The target is a bacterial phosphoribosyl-AMP cyclohydrolase, an enzyme of histidine biosynthesis. Its site spreads across strands, short helical stretches and loops, mixing hydrophobic side chains with polar groups and exposed backbone.

Target sequence: MSSEIITREEIGAVQRQWGDGVVAIGKTLDKREECERAAWDHVNGLYGYDIGPVLFKPTMTVEVPFRDTAESAVAYFIGGNQKYPEDHGFALNQWQKVRFENNQVIEGNQAFAQGVYYFSGADGKETPVVYTFGYVRDEAGNIKINVHHSSLFPSLHSID

The starting design is a helical minibinder of 64 residues: MSIREMLERLVQSGPNKAAARMVLPQLALPGIDPAEVHRRFKEMTLEELKEEARRRLREDREER

Computed backbone of the complex, before any changes:
């Protein structure tokens, strides 16, 4: 039922799925057809482009900062789309894990989470990135992202 | 914060290899195979990634 209250547990599950999706894409670095399938699964499974507007500012975009179509979001994650030549594939870094810290505001069938997510590299070291996600429930009862703004810390080097 | 500023901070303190590998691909030429870009940086040490960042900063300054 699309009007059901979004729960903190559901937000946690969507965040884990998001992190697992990014990790899964990176595992396909050497097999482009699988990479495209993994990225489309990630975007179609988690982002609500098919149910309404999605306000997406990915971390690394500059020339086309907002990715308002599923294609443009996929392009960000894996690169290789001539419409978005700035994209080199955020997920192709082969992140090993994404860990979330967040504060949540839940208003019925809408929710927001804001905080830091930590991207682990192969050596186990974490890179912090700040995020805001907005979530809505679709008619099938799935939680979809309709807002995603992500940026680096202003003091990237001073995590001491 | 601009890509240039991120790169300057990477060179100065660069907290880890994965952070460098997030920023440096943004300076690759358009149209290069993304897998090839990431494979190249995957094999670099942190010090090599910082030196690449320094080289790109010099080139960006010269293009101005």
């Amino acid at each position: 039922m699309s009007s059901e209250i979004i729960t903190r547990e559901e937000i946690g599950a969507v965040q884990r799925q998001w992190g697992d999706g990014v990790v899964a894409i990176g595992k396909t670095l050497d097999k482009r057809e699988e990479c495209e399938r993994a990225a489309w699964d990630h975007v179609n499974g988690l982002y609500g482009y098919d149910i309404g507007p999605v306000l997406f500012k990915p971390t690394m975009t500059v020339e086309v900062p907002f990715r308002d179509t599923a294609e443009s979001a996929v392009a960000y994650f894996i690169g290789g789309n001539q419409k978005y030549p700035e994209d080199h594939g955020f997920a192709l870094n082969q992140w090993q894990k994404v860990r979330f810290e967040n504060n949540q505001v839940i208003e019925g069938n809408q929710a927001f989470a804001q905080g830091v997510y930590y991207f682990s590299g192969a050596d186990g070291k974490e890179t912090p990135v700040v995020y805001t996600f907005g979530y809505v429930r679709d008619e099938a009862g799935n939680i979809k992202i309709n807002v995603h703004h992500s940026s680096l810390f202003p003091s990237l080097h001073s995590i001491d | 914060m601009s890509i240039r500023e991120m790169l300057e901070r990477l060179v100065q303190s660069g907290p880890n290899k994965a952070a460098a590998r997030m920023v440096l691909p943004q300076l690759a030429l358009p149209g290069i195979d993304p897998a090839e870009v990431h494979r190249r940086f995957k094999e670099m040490t942190l010090e090599e990634l910082k030196e690449e960042a320094r080289r790109r900063l010099r080139e960006d300054r010269e293009e101005r």

All structures and binding effects here are computational predictions, not measurements. Each variant is built on the running best and compared with it.

## Variant 1: A19Y, R39K, K42R

Together, A19Y, R39K and K42R probably leave the binder holding the target more tightly. In binder helix 2, Ala19 rests on target Thr127, whereas the larger Tyr19 reaches Leu152. In helix 3, Lys39 keeps the salt bridge to target Asp30 and adds packing on target Leu29, while Arg42 preserves the hydrogen bond to Gln94. Binder Met6 also picks up target Met60. The added hydrophobic contact may explain the gain, though no single edit can be credited. All three carry forward.

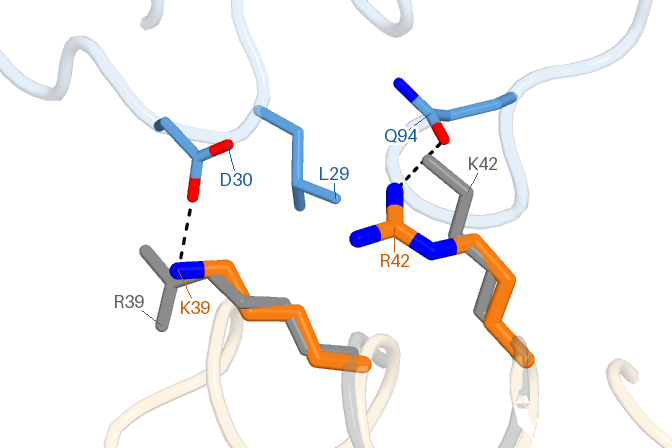
R39K and K42R beside target Leu29, Asp30 and Gln94, with old side chains gray, new ones orange and target residues blue. Only one of the repeated predictions is pictured each time, with dashes for its possible hydrogen bonds; only those that persist from model to model count as bonds in the text.

## Variant 2: A18K, P34E, K39Q

The A18K, P34E, K39Q variant is predicted to perform far worse than the running best. Binder Ala18 sits against target Trp95, Pro34 against Gly79 and Gly80, and Lys39 pairs with Asp30. The edits put charges at two compact contacts and remove a salt bridge. Any of these could hurt, and no reliable bound structure emerges.

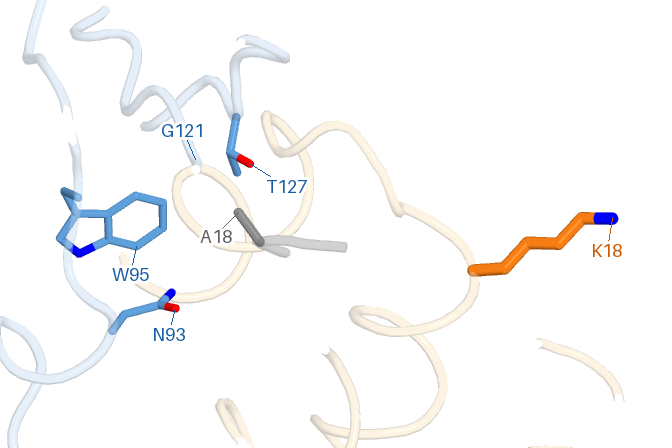
A18K laid onto the earlier pose, near target Asn93, Trp95 and Thr127.

## Variant 3: Y19H

For Y19H, the computed verdict is a loss. Binder Tyr19 lies against target Leu152, and the smaller, more polar histidine may cover that hydrophobic side chain less well. The variant's placement is too uncertain to confirm this.

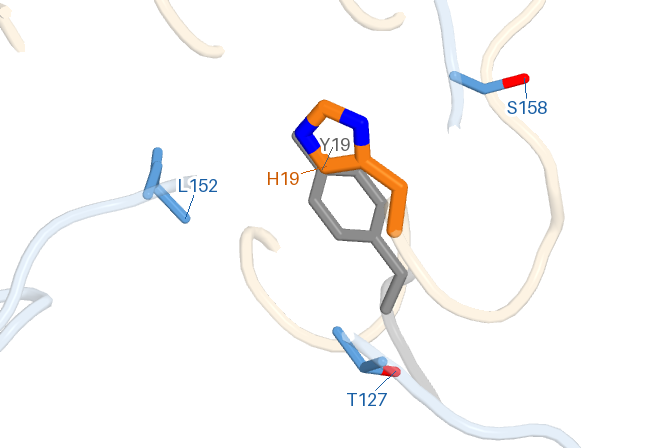
Y19H near target Thr127, Leu152 and Ser158.

## Variant 4: R21K, V23A, R42V

Looking at R21K, V23A and R42V, the predicted binding verdict is strongly unfavorable. Binder Arg21 hydrogen-bonds to target Asn93, Val23 grazes Met60, and Arg42 hydrogen-bonds to Gln94. Valine cannot supply that last bond, but with three edits and no dependable model of the complex, the cause stays open.

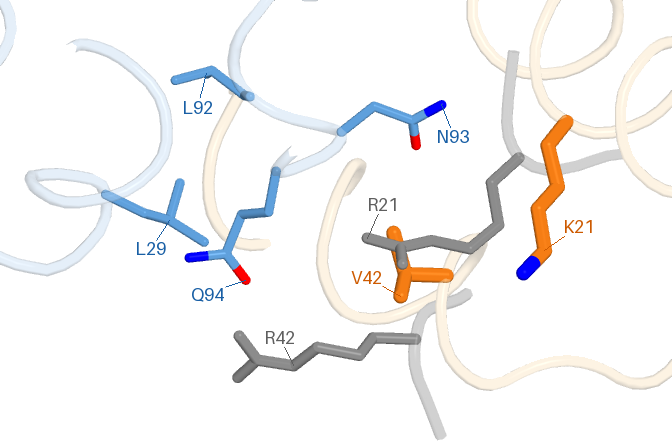
R42V and R21K near target Leu92, Asn93 and Gln94.

## Variant 5: N16Q

When N16Q is applied, modelled binding weakens. Asn16, in the binder loop before helix 2, hydrogen-bonds to target Thr127 and the backbone of Glu126. Glutamine carries the same amide one carbon farther out, but its contacts cannot be placed reliably, so the reason for the loss is unclear.

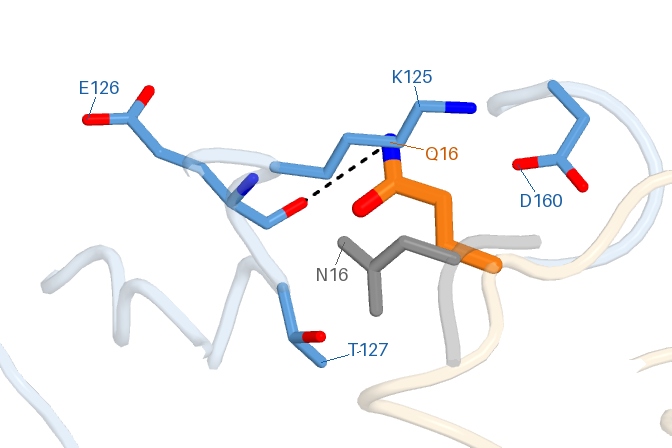
N16Q beside target Lys125, Glu126 and Thr127.

## Variant 6: R21I

After R21I, the predicted affinity is about the same. Binder Ile21 still packs on target Asn93 but gives up arginine's hydrogen bonds to its side chain and backbone. Binder Tyr19 also loses target Leu152, and His38 stops packing on Asn93. Those contacts appear dispensable here, but the edit is not kept.

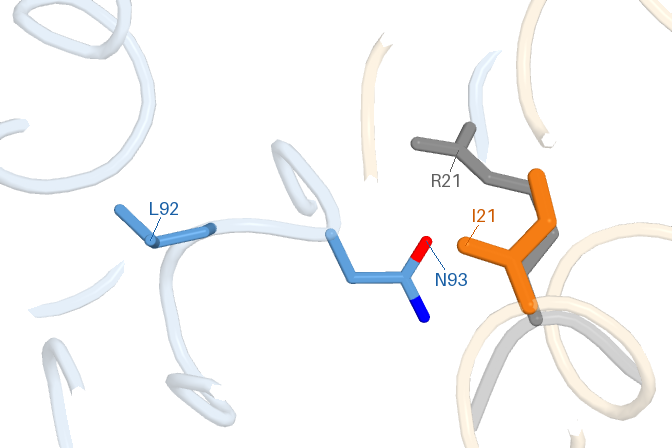
R21I beside target Leu92 and Asn93.

## Variant 7: H38V

H38V probably leaves the binder attached much less tightly. His38, in binder helix 3, hydrogen-bonds to the backbone of target His88 and Gly89 while lying against Leu92 and Asn93. Valine is shorter and has no polar group, so it presumably cannot fill both roles. The model finds no convincing way to dock this variant.

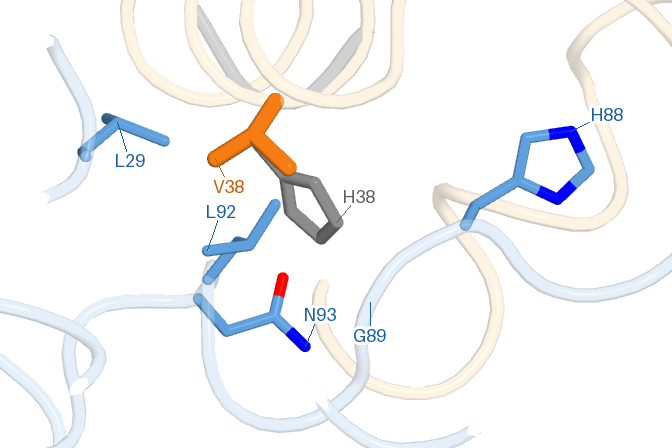
H38V near target His88, Gly89, Leu92 and Asn93.

## Variant 8: N16E

The N16E variant is predicted to perform on par with the running best. Binder Glu16 trades asparagine's hydrogen bonds to target Glu126 and Thr127 for packing on Lys125. The lysine's positive charge might compensate, which would help explain why glutamate is tolerated and the similarly sized glutamine is not, although no salt bridge appears. Asn16 stays.

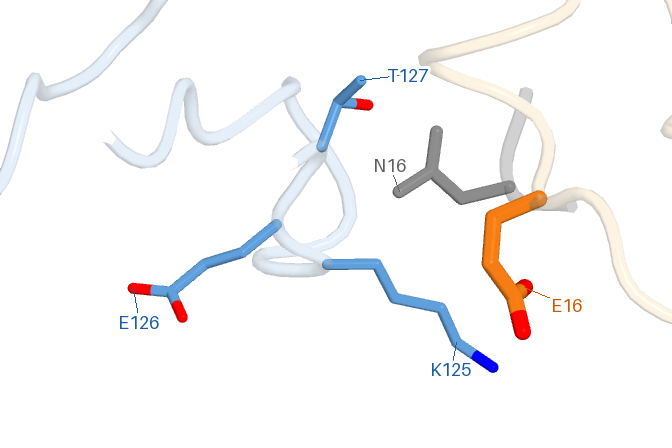
N16E beside target Lys125, Glu126 and Thr127.

## Variant 9: A18L, Y19L, Q26E

With A18L, Y19L and Q26E, the computed verdict is a loss. All three lie in binder helix 2, where Ala18 meets target Trp95, Tyr19 meets Leu152, and Gln26 packs on Met60 and hydrogen-bonds to its backbone. Crowding at position 18, loss of the ring at 19 and a new charge at 26 are all plausible causes, and the uncertain structure cannot separate them.

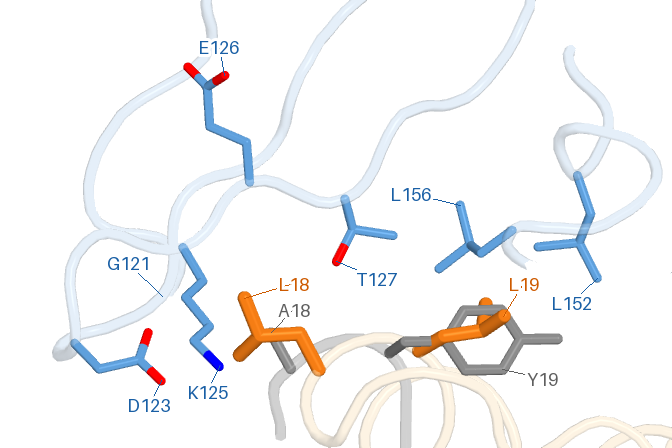
A18L and Y19L near target Lys125, Thr127, Leu152 and Leu156.

## Variant 10: V23Y

For V23Y, the predicted binding verdict is unfavorable. Val23, in binder helix 2, only brushes target Met60. A tyrosine ring may be too bulky for this edge of the interface, though no trustworthy arrangement is available to show a clash.

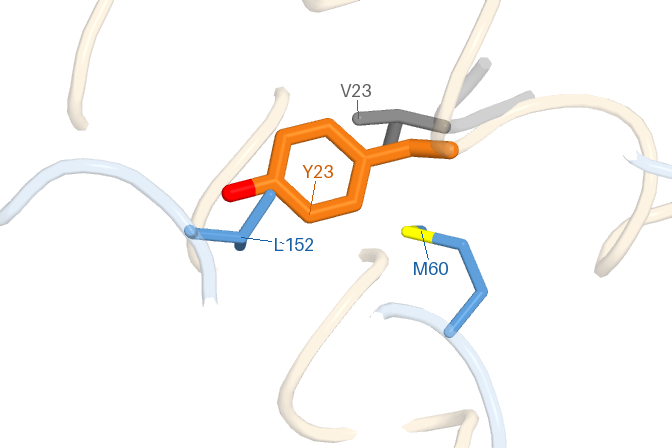
V23Y near target Met60 and Leu152.

## Variant 11: R21H

When R21H is applied, binding is expected to strengthen greatly. Binder His21 packs on target Asn93 without arginine's hydrogen bonds. Elsewhere on the binder, Ala18 gains target Thr127 and Met22 gains Phe119, while Asn16 loses its bond to Thr127. Isoleucine also packs on Asn93 without a benefit, so the compact ring may help by letting helix 2 settle better against the target's strands. R21H carries forward.

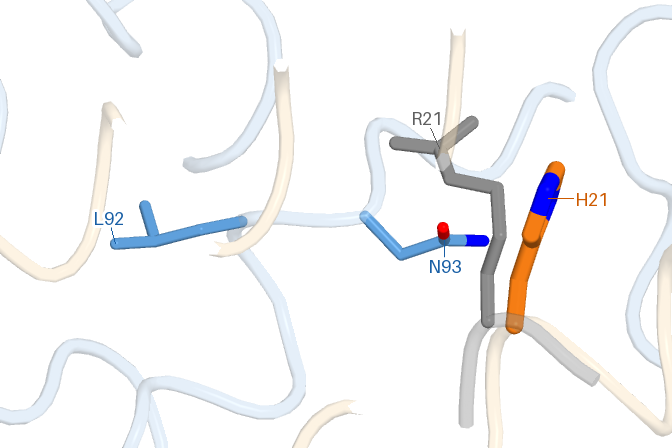
R21H beside target Leu92 and Asn93.

## Variant 12: N16P, A18Q, Q26H

After N16P, A18Q and Q26H, the predicted affinity is much lower. In the running best, binder Asn16 bonds to the backbone of target Glu126, Ala18 touches Thr127 and Gln26 touches Met60. Proline restricts the loop and cannot donate a hydrogen bond, and the other two edits add bulk. The binding mode is unresolved, leaving the blame unassigned.

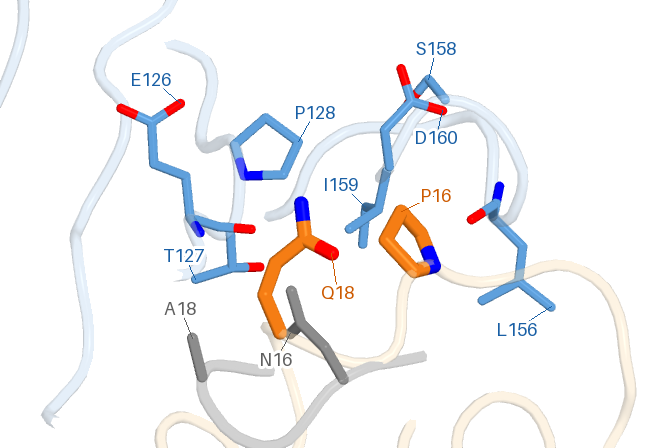
A18Q and N16P laid onto the earlier pose, near target Glu126, Thr127 and Leu156.

## Variant 13: R9A, L10V, N16P

R9A, L10V and N16P probably leave the binder far more weakly bound. Arg9, in binder helix 1, bonds to the backbone of target Phe153 and Pro154 and packs on Leu156, whereas Ala9 merely skims His157. Neither residue at position 10 makes lasting target contact. Binder Pro16 rests on Lys125 in place of the Glu126 bond.

Helix 2 is affected too: Tyr19 gains target Thr127, but Ala18 loses it, and Met22 loses Phe119 and Val129. Together, the edits seem to cost both backbone bonds and hydrophobic packing.

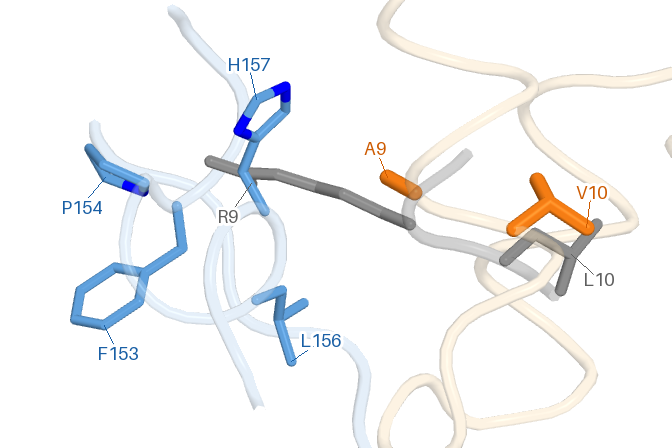
R9A and L10V near target Phe153, Pro154, Leu156 and His157.

## Variant 14: P25N

The P25N variant is predicted to perform far worse than the running best. Pro25, in binder helix 2, has only slight contact with target His88, too little to explain the drop. Its rigid ring may instead set the local backbone shape, but the variant yields no reliable complex to check.

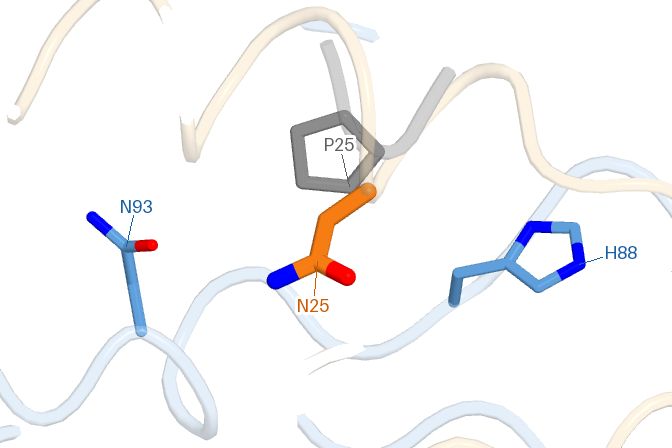
P25N near target His88 and Asn93.

## Variant 15: A18Q, Q26H, H38N

For A18Q, Q26H and H38N, the computed verdict is a large loss. Binder Ala18 and Gln26 contact target Thr127 and Met60, and His38 by now bonds to the backbone of His88, Gly89 and Asn93. Shortening residue 38 could disrupt that network, but the docking is uncertain and the other edits may contribute.

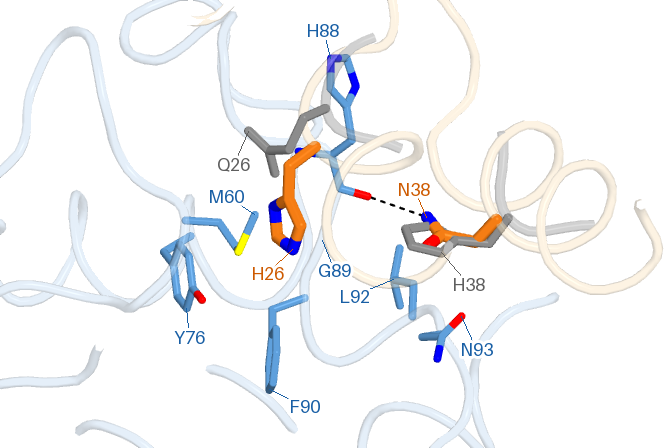
H38N and Q26H near target Met60, His88, Gly89, Leu92 and Asn93.

## Variant 16: H38N

Looking at H38N alone, the predicted verdict is strongly unfavorable. Binder Asn38 keeps the backbone bond to target His88 and the packing on Leu92, but loses Gly89 and Asn93. This edit could by itself account for the previous variant's drop. Taken with H38V, it suggests that the position needs histidine's reach and ring as well as its polarity.

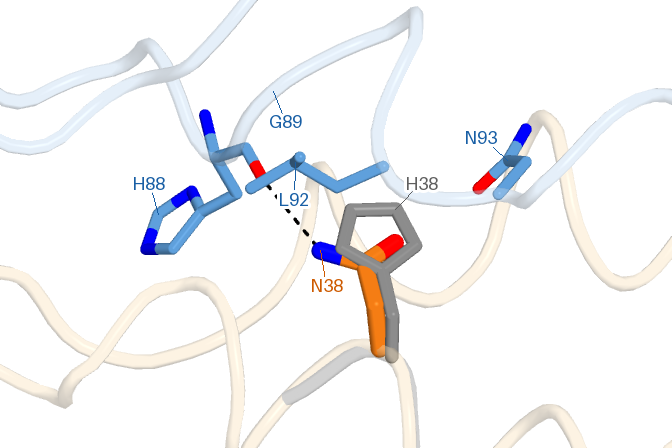
H38N beside target His88, Gly89, Leu92 and Asn93.

## Variant 17: P30V, H38L, R42T

When P30V, H38L and R42T are applied, modelled binding weakens sharply. Binder Pro30, in a loop, lightly touches target Pro85 and His88. Leucine cannot reproduce the side-chain hydrogen bonds of binder His38, and threonine is probably too short to replace Arg42 at target Asn93 and Gln94. The result fits the other edits at position 38, though this one is not isolated and the variant has no settled placement.

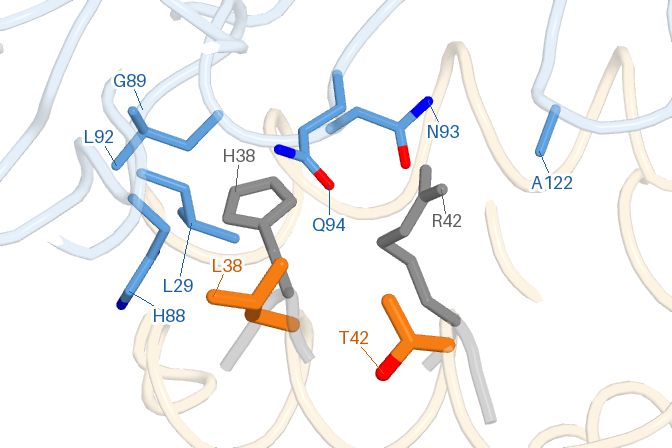
H38L and R42T laid onto the earlier pose, near target His88, Gly89, Asn93 and Gln94.

## Variant 18: L29M

After L29M, the predicted affinity is higher. Binder Leu29, in the loop after helix 2, is marginally in contact with target His88, while Met29 has no persistent target contact. Binder Met22 also loses target Met60. The contacts do not explain the gain, which might arise within the binder's own loop. L29M carries forward.

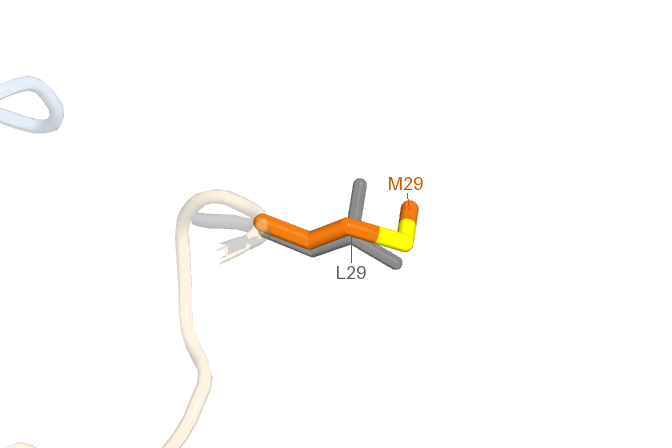
L29M, with no target residue close enough to be drawn.

## Variant 19: Q12Y, A18Q, R42H

Q12Y, A18Q and R42H probably leave the binder gripping the target much less tightly. Binder Gln12 is a loop residue with no regular target partner, Ala18 fits against target Thr127, and Arg42 bonds to Asn93 and Gln94. Extra bulk at 18 or shorter reach at 42 could be responsible, but no credible bound structure distinguishes them.

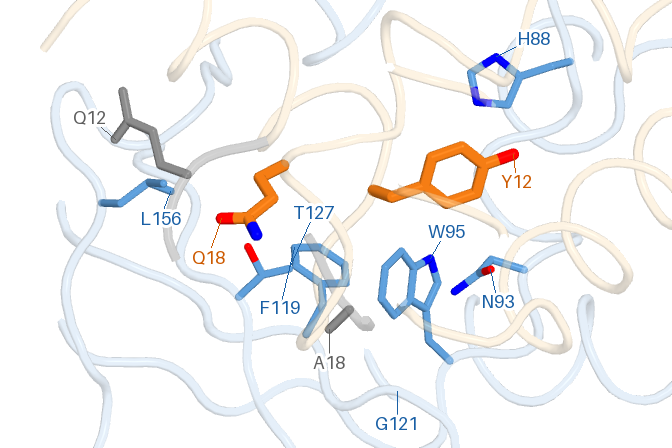
A18Q and Q12Y laid onto the earlier pose, near target Trp95, Phe119, Thr127 and Leu156.

## What the target wants

The best design overall is variant 18, carrying A19Y, R21H, L29M, R39K and K42R. Its interface is modelled with confidence, and it is predicted to bind far better than the start.

Final sequence: MSIREMLERLVQSGPNKAYAHMVLPQLAMPGIDPAEVHKRFREMTLEELKEEARRRLREDREER

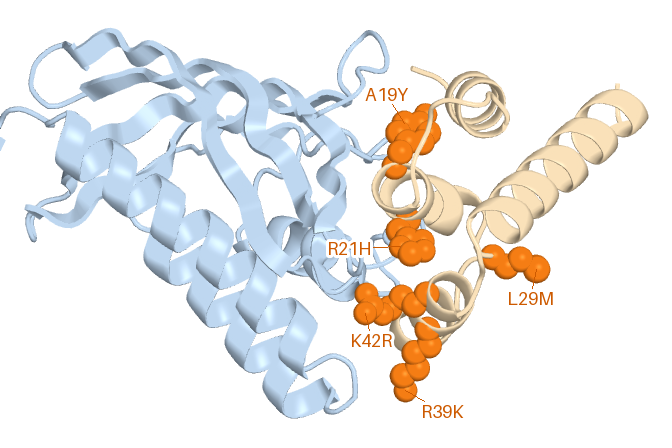
The final complex, with the target pale blue, the binder pale orange and the side chains that differ from the start as orange spheres.

The predictions favor a hydrophobic center on binder helix 2. Met22, never edited, lies against target Phe90, Trp95, Phe119, Thr127, Val129 and Leu152. Around it, they favor histidine at 21 against target Asn93, tyrosine over histidine at 19, now against Leu156, and valine over tyrosine at 23. Alanine looks safest at 18, although larger residues appear only alongside other edits.

On helix 3, they favor His38 for bonding to the target backbone at His88, Gly89 and Asn93. Long, positive side chains flank it, with Lys39 at target Asp30 and Arg42 at Asn93 and Gln94. Binder Arg9 and Gln26 add backbone bonds at target Pro154 and Met60, though neither is tested alone. Position 16 accepts asparagine or glutamate, and methionine is preferred to leucine at 29.

The predictions argue most clearly against replacing binder His38 or Pro25, and more tentatively against enlarging Ala18, shortening Arg9 or Arg42, or putting proline at 16.